# Fitting a helical minibinder to a MerR family regulator

A glycine, its backbone unshielded by any side chain, sat in a short loop between two helices of the target, a bacterial MerR family transcriptional regulator. Beyond it ran a helix rich in leucine and valine, bordered by charged residues.

Target sequence: MNAKSVTILSGHILEETAKLSLAELCQSCQLPAEAMIELIDYGIISPCQGNTTKQWRFHSNTLIRVDKALRLRRDLGVNLSGAALVLELLDEVNELRAALCQTKFS

Starting binder sequence: QDAQERLDRMLQNFLEGMRRRGAAHRRELREGGFSEEEKKARKKEHRRDRIEYIEEFRRRLREFVRRVLAASS

This is the structural model for those sequences.
Amino acid sequence: MNAKSVTILSGHILEETAKLSLAELCQSCQLPAEAMIELIDYGIISPCQGNTTKQWRFHSNTLIRVDKALRLRRDLGVNLSGAALVLELLDEVNELRAALCQTKFS
Amino acid sequence: QDAQERLDRMLQNFLEGMRRRGAAHRRELREGGFSEEEKKARKKEHRRDRIEYIEEFRRRLREFVRRVLAASS
Repeated sequence: MNAKSVTILSGHILEETAKLSLAELCQSCQLPAEAMIELIDYGIISPCQGNTTKQWRFHSNTLIRVDKALRLRRDLGVNLSGAALVLELLDEVNELRAALCQTKFS
Repeated sequence: QDAQERLDRMLQNFLEGMRRRGAAHRRELREGGFSEEEKKARKKEHRRDRIEYIEEFRRRLREFVRRVLAASS
């Protein structure tokens, strides 16, 4: 039996401590490489470094965007090109929300 | 605050419309008895209609935000 140790909160947040390879990204999202490359081709995600597929690295927050694209495809009944368009729309919605936040009493 | 809630409501209505349009399209293809050539043509038309639906929503969204910001100045 693995007894859990006492948790001591130090108040720190783990962020992007390591980049993901294409293979690691595919494994984490349970997607074949072909599907992941399609997401890249549509601009849904992009590598942060690397010139070839073997050299590509992705920020860990890429997992969140892949999950969002897959949920949009499932929930809206669209293909990945449709999900890409909706993701671009949602990005614009966030920008417009920010613009509205600068208006204090309207 | 009210503008934020209105924007969120517009977005939710749009996404529900996307869902309904997708479901209607899939039902049509399933029940319509179309040839593969006809299905391909209908998928292309649906894709075009979806783009226009999204772009019309983007225009309404920008206009809404523009009006709110103008009223605040």

The 73-residue binder laid two helices along this site. Residues numbered 74 or higher below belong to the target, and the rest to the binder. Each design was compared with the parent sequence, meaning the best found up to that point. All structures and binding outcomes were computed predictions, not measurements.

## Design 1: L7P, D8S and R58L

This variant was predicted to perform far worse than the parent sequence. It could not be placed reliably on the target. Leu7 had rested against Arg97 and Leu100, Asp8 had paired with Arg97, and Arg58 with Glu92. Losing both nonpolar contact and charge pairing probably mattered, though no single mutation could be blamed.

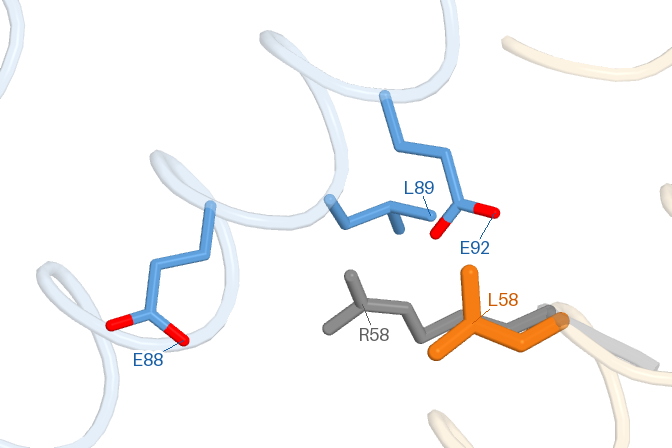
R58L laid onto the earlier pose near target Glu88, Leu89 and Glu92, with the old side chain gray, the new one orange and target residues blue. The close-ups each come from a single predicted structure, whose polar contacts are dashed; the text goes by what most predictions agree on, which may be fewer bonds.

## Design 2: L11I and F57N

For modelled binding, L11I with F57N was very harmful. Ile11 kept target Val93 but no longer reached Leu90, and Asn57 gave up the contact that phenylalanine had made with Leu89. A small polar amide was plausibly a poor cover for this hydrophobic surface.

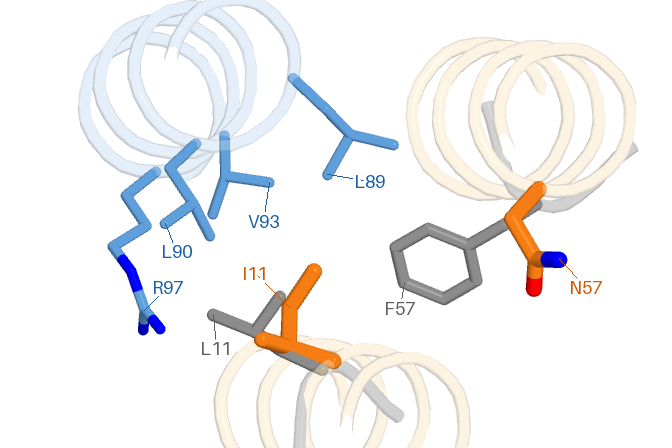
L11I and F57N with target Leu89, Leu90, Val93 and Arg97.

## Design 3: R26Q and R50V

According to the prediction, this variant bound less well than the parent sequence. Arg26 had hydrogen-bonded to the backbone of target Gly77, which Gln26 only grazed. Val50 preserved contact with Val78 but could not replace arginine's hydrogen bond to Asn79. Polar contacts with the loop therefore seemed useful.

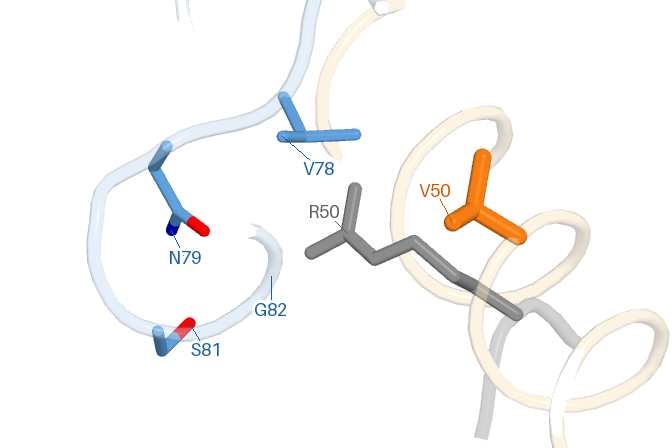
R50V with target Val78, Asn79, Ser81 and Gly82.

## Design 4: L11Y and F14Y

Given L11Y and F14Y, binding was expected to be greatly diminished. No dependable bound arrangement emerged. Leu11 had fitted against target Leu90 and Val93, and Phe14 against Leu89. The tyrosines may have crowded this patch or buried hydroxyl groups without partners.

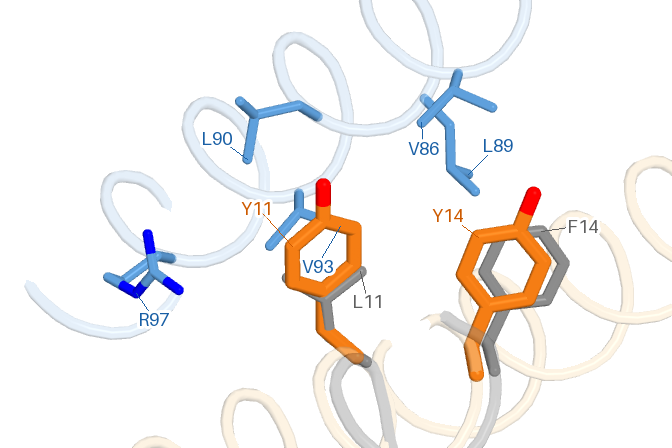
L11Y and F14Y with target Val86, Leu89, Leu90, Val93 and Arg97.

## Design 5: Q4V and G22N

The computed verdict on Q4V with G22N was improved binding. Val4 exchanged glutamine's hydrogen bond to the Arg97 backbone for packing against Arg97 and Leu100. Where Gly22 had made no lasting contact, Asn22 hydrogen-bonded to the backbone of target Leu76 and touched Gly77. Either end of the interface could have supplied the gain, and both mutations were carried forward.

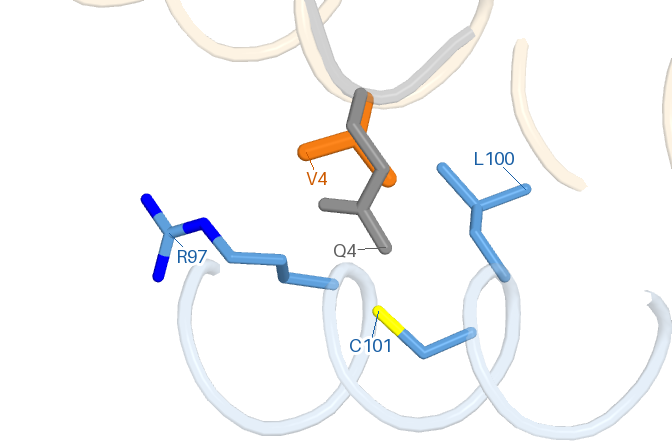
Q4V with target Arg97, Leu100 and Cys101.

## Design 6: D8E, H46F and R47Q

Against the target, this variant was predicted to outperform the new parent sequence. Glu8 preserved the salt bridge to Arg97. His46 and Arg47 had scarcely engaged the target, whereas Phe46 lay against Gly77, and Gln47 touched Val78 and hydrogen-bonded to the backbones of Gly77 and Asn79. A flat ring can approach glycine closely, and an amide can both donate and accept hydrogen bonds, which may explain the gain. This design became the parent sequence.

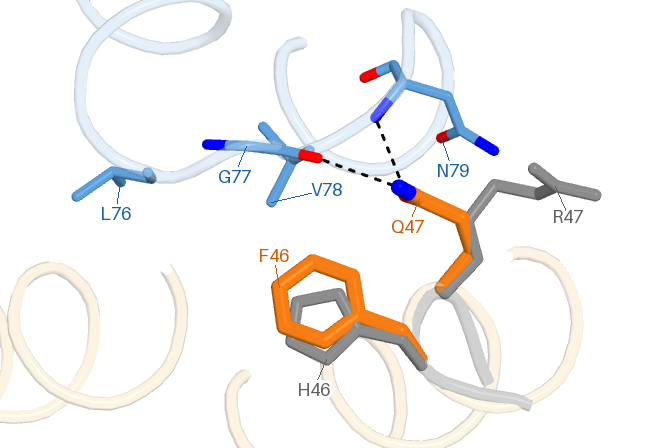
R47Q and H46F with target Leu76, Gly77, Val78 and Asn79, the old binder laid onto the new pose.

## Design 7: A3E and M18K

Together, A3E and M18K severely damaged predicted binding. The binder found no convincing position on the target. Ala3 had touched Leu100 and Met18 had touched Leu76, so each mutation put a charge where a target leucine had been met, probably at a high cost in lost hydration.

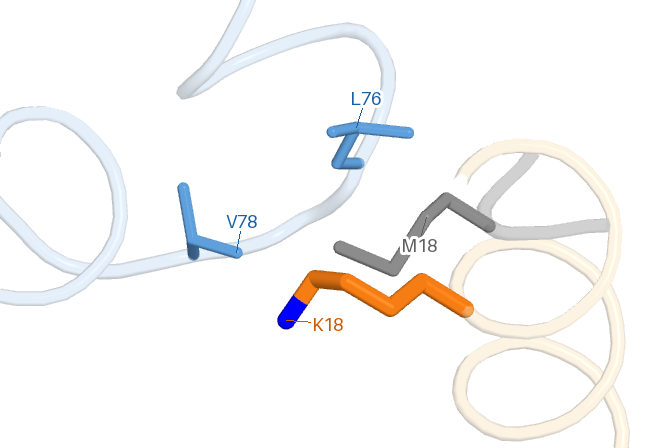
M18K with target Leu76 and Val78.

## Design 8: R19Y and N22D

The prediction had this variant binding far worse than the parent sequence. Tyr19 gained packing against target Leu76, but Asp22 lost asparagine's hydrogen bond to the Asp75 backbone. A carboxylate cannot donate such a bond and may have been repelled by Asp75. Phe46 and Gln47 also lost their hold on Gly77.

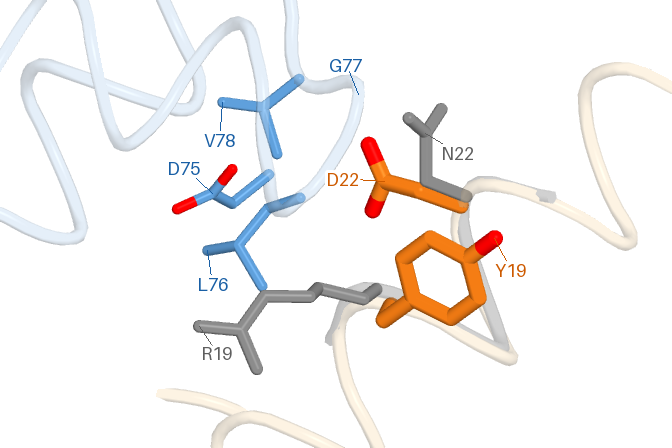
N22D and R19Y with target Asp75, Leu76, Gly77 and Val78, the old binder laid onto the new pose.

## Design 9: F46L and V68A

With F46L and V68A, weaker binding was expected. Leu46 failed to maintain the ring's contact with target Gly77, and Ala68 hardly reached Leu100, where valine had packed. Both smaller side chains apparently left target surface uncovered, and a new hydrogen bond from Arg50 to the Leu76 backbone did not compensate.

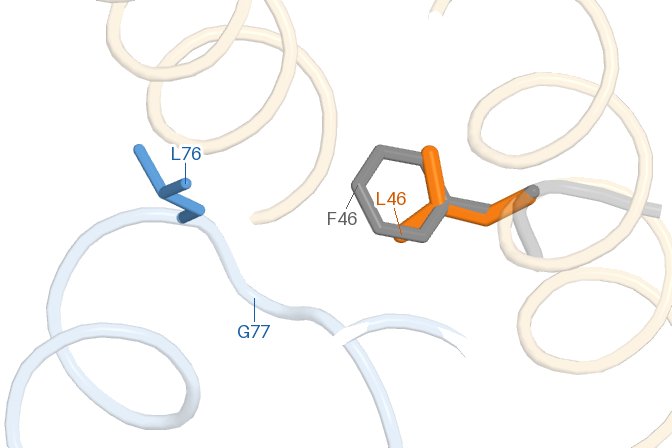
F46L with target Leu76 and Gly77.

## Design 10: L7E and R58T

The call for L7E with R58T was much weaker predicted binding. No trustworthy complex was obtained. In the parent sequence, Leu7 nestled among target Val93, Arg97 and Leu100, while Arg58 formed salt bridges with Glu88 and Glu92. Glutamate probably suited that largely nonpolar niche poorly, and threonine lacked arginine's reach and charge.

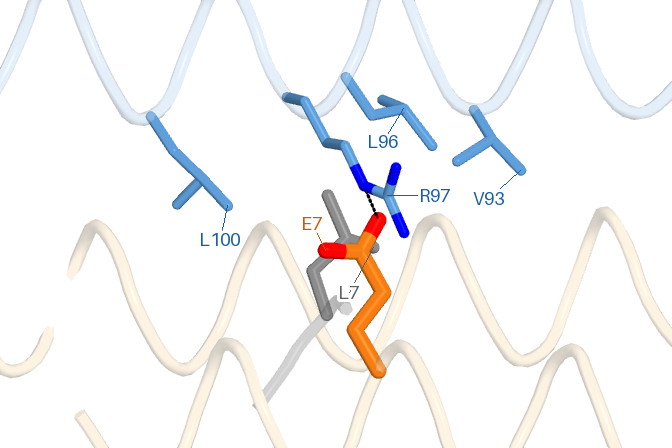
L7E with target Val93, Leu96, Arg97 and Leu100.

## Design 11: E8P, R19K and V68I

In the model, this variant performed about on par with the parent sequence, which was retained. Pro8 touched target Arg97 without the former salt bridge, Lys19 settled against Asp75, and Ile68 kept the Leu100 contact. The salt bridge thus appeared dispensable, unless gains such as Val4 meeting Cys101 masked its loss.

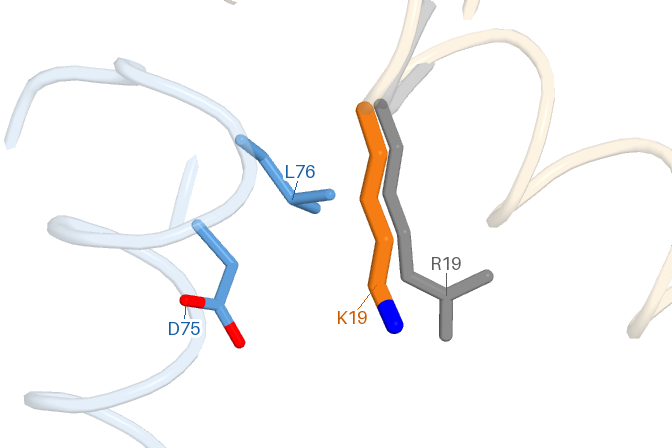
R19K with target Asp75 and Leu76.

## Design 12: R19I and L61A

For computed binding, R19I with L61A was highly detrimental. Ile19 gained packing against target Leu76, but Ala61 nearly lost the contact leucine had made with Leu96. The hydrogen bonds from Asn22 to Asp75 and Gln47 to Gly77 vanished, as did Phe46's contact with Gly77, suggesting a disturbed fit around the loop.

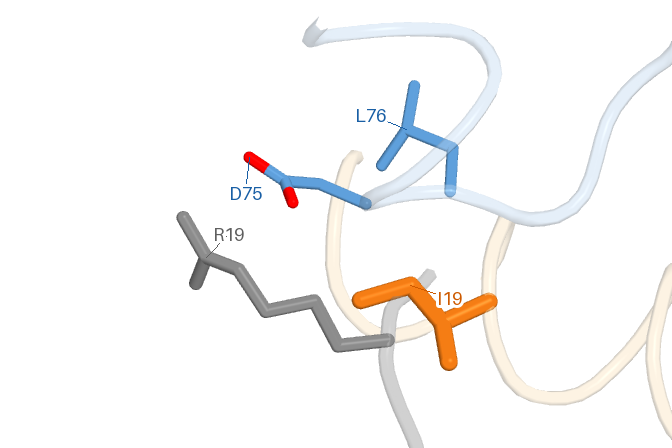
R19I with target Asp75 and Leu76.

## Design 13: I51A, R62A and V65I

According to the prediction, this variant bound much more poorly than the parent sequence. The alanines removed Ile51's packing against target Leu85 and Arg62's salt bridge with Glu92. Ile65 kept Leu96 but lost Leu100. The cost may have accumulated along the binder's second helix.

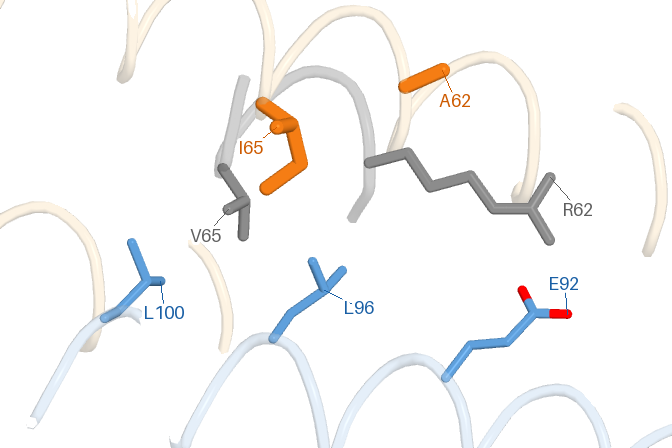
V65I and R62A with target Glu92, Leu96 and Leu100.

## Design 14: L7N and R58H

Given L7N and R58H, the model expected sharply reduced binding. Asn7 touched target Leu96 instead of Val93, Arg97 and Leu100. His58 still met Leu89 and hydrogen-bonded to Glu92, but arginine's salt bridges were gone. Because binder positions 7 and 58 again changed together, their contributions could not be separated.

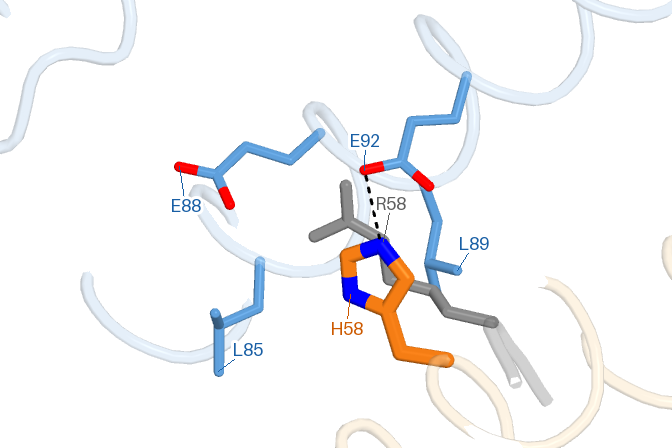
R58H with target Leu85, Glu88, Leu89 and Glu92.

## Design 15: Q1N, L11H and R62E

The computed verdict on these mutations was greatly weakened binding. Asn1 gained a hydrogen bond to the backbone of target Leu100. His11 still touched Leu90 and Val93, though with a more polar side chain than leucine. Glu62 lost contact with Glu92, plausibly because attraction had turned to repulsion.

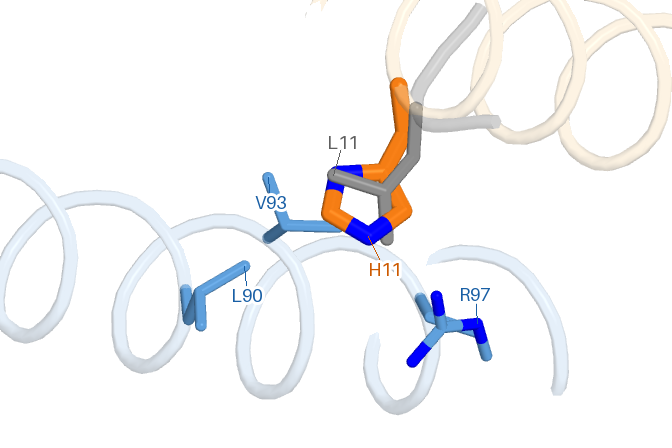
L11H with target Leu90, Val93 and Arg97.

## Design 16: N22F and L61A

This variant was predicted to perform about as well as the parent sequence, and was not adopted. Phe22 replaced asparagine's hydrogen bond with packing across target Asp75, Leu76 and Gly77, while Ala61 again only brushed Leu96. Either the ring offset a cost of L61A, or L61A was mild and the loss in design 12 owed more to R19I.

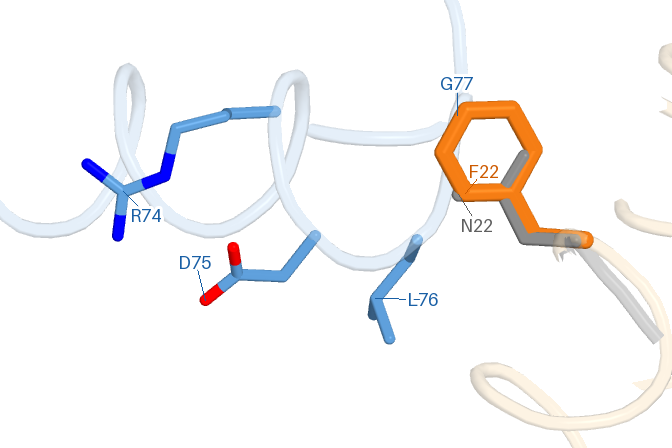
N22F with target Arg74, Asp75, Leu76 and Gly77.

## The resulting binder

Design 6 was the best overall, carrying Q4V, D8E, G22N, H46F and R47Q. It was predicted to bind better than the starting design, and its interface was modelled with confidence.

Final binder sequence: QDAVERLERMLQNFLEGMRRRNAAHRRELREGGFSEEEKKARKKEFQRDRIEYIEEFRRRLREFVRRVLAASS

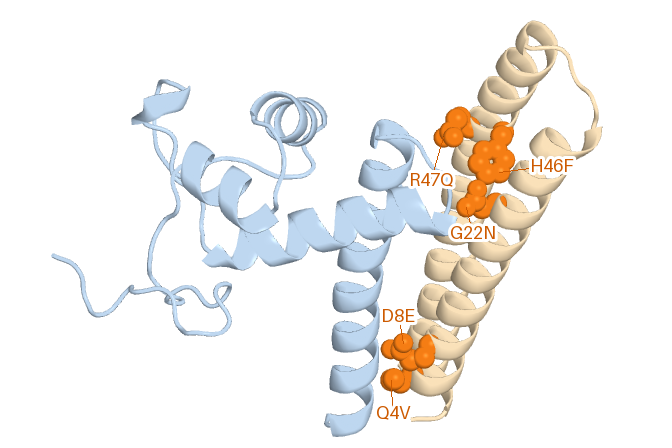
The whole final complex, with the target pale blue, the binder pale orange and side chains that differ from the start as orange spheres.

## What the predictions favored

Because mutations always came in groups, the preferences at single positions remained inferences. Along the target helix from Leu85 to Leu100, the predictions favored continuous nonpolar cover, supplied by binder Leu7, Leu11, Phe14, Ile51, Ile54, Phe57 and Val65 and extended by Ala3, Val4 and Val68. Met18 similarly covered target Leu76. Beside this strip, long cationic side chains at binder positions 58 and 62 suited target Glu88 and Glu92, whereas the salt bridge from position 8 seemed less important.

Around the glycine loop, the predictions favored an aromatic ring at binder position 46, glutamine at 47 to bond with the exposed backbone, and asparagine, or possibly phenylalanine, at 22. They disfavored designs that introduced charged or polar groups into the nonpolar face, replaced Arg58 or Arg62, or set an acid beside target Asp75. Extra packing from a large hydrophobic residue at position 19 brought no net benefit when the binder's hold on Gly77 was lost.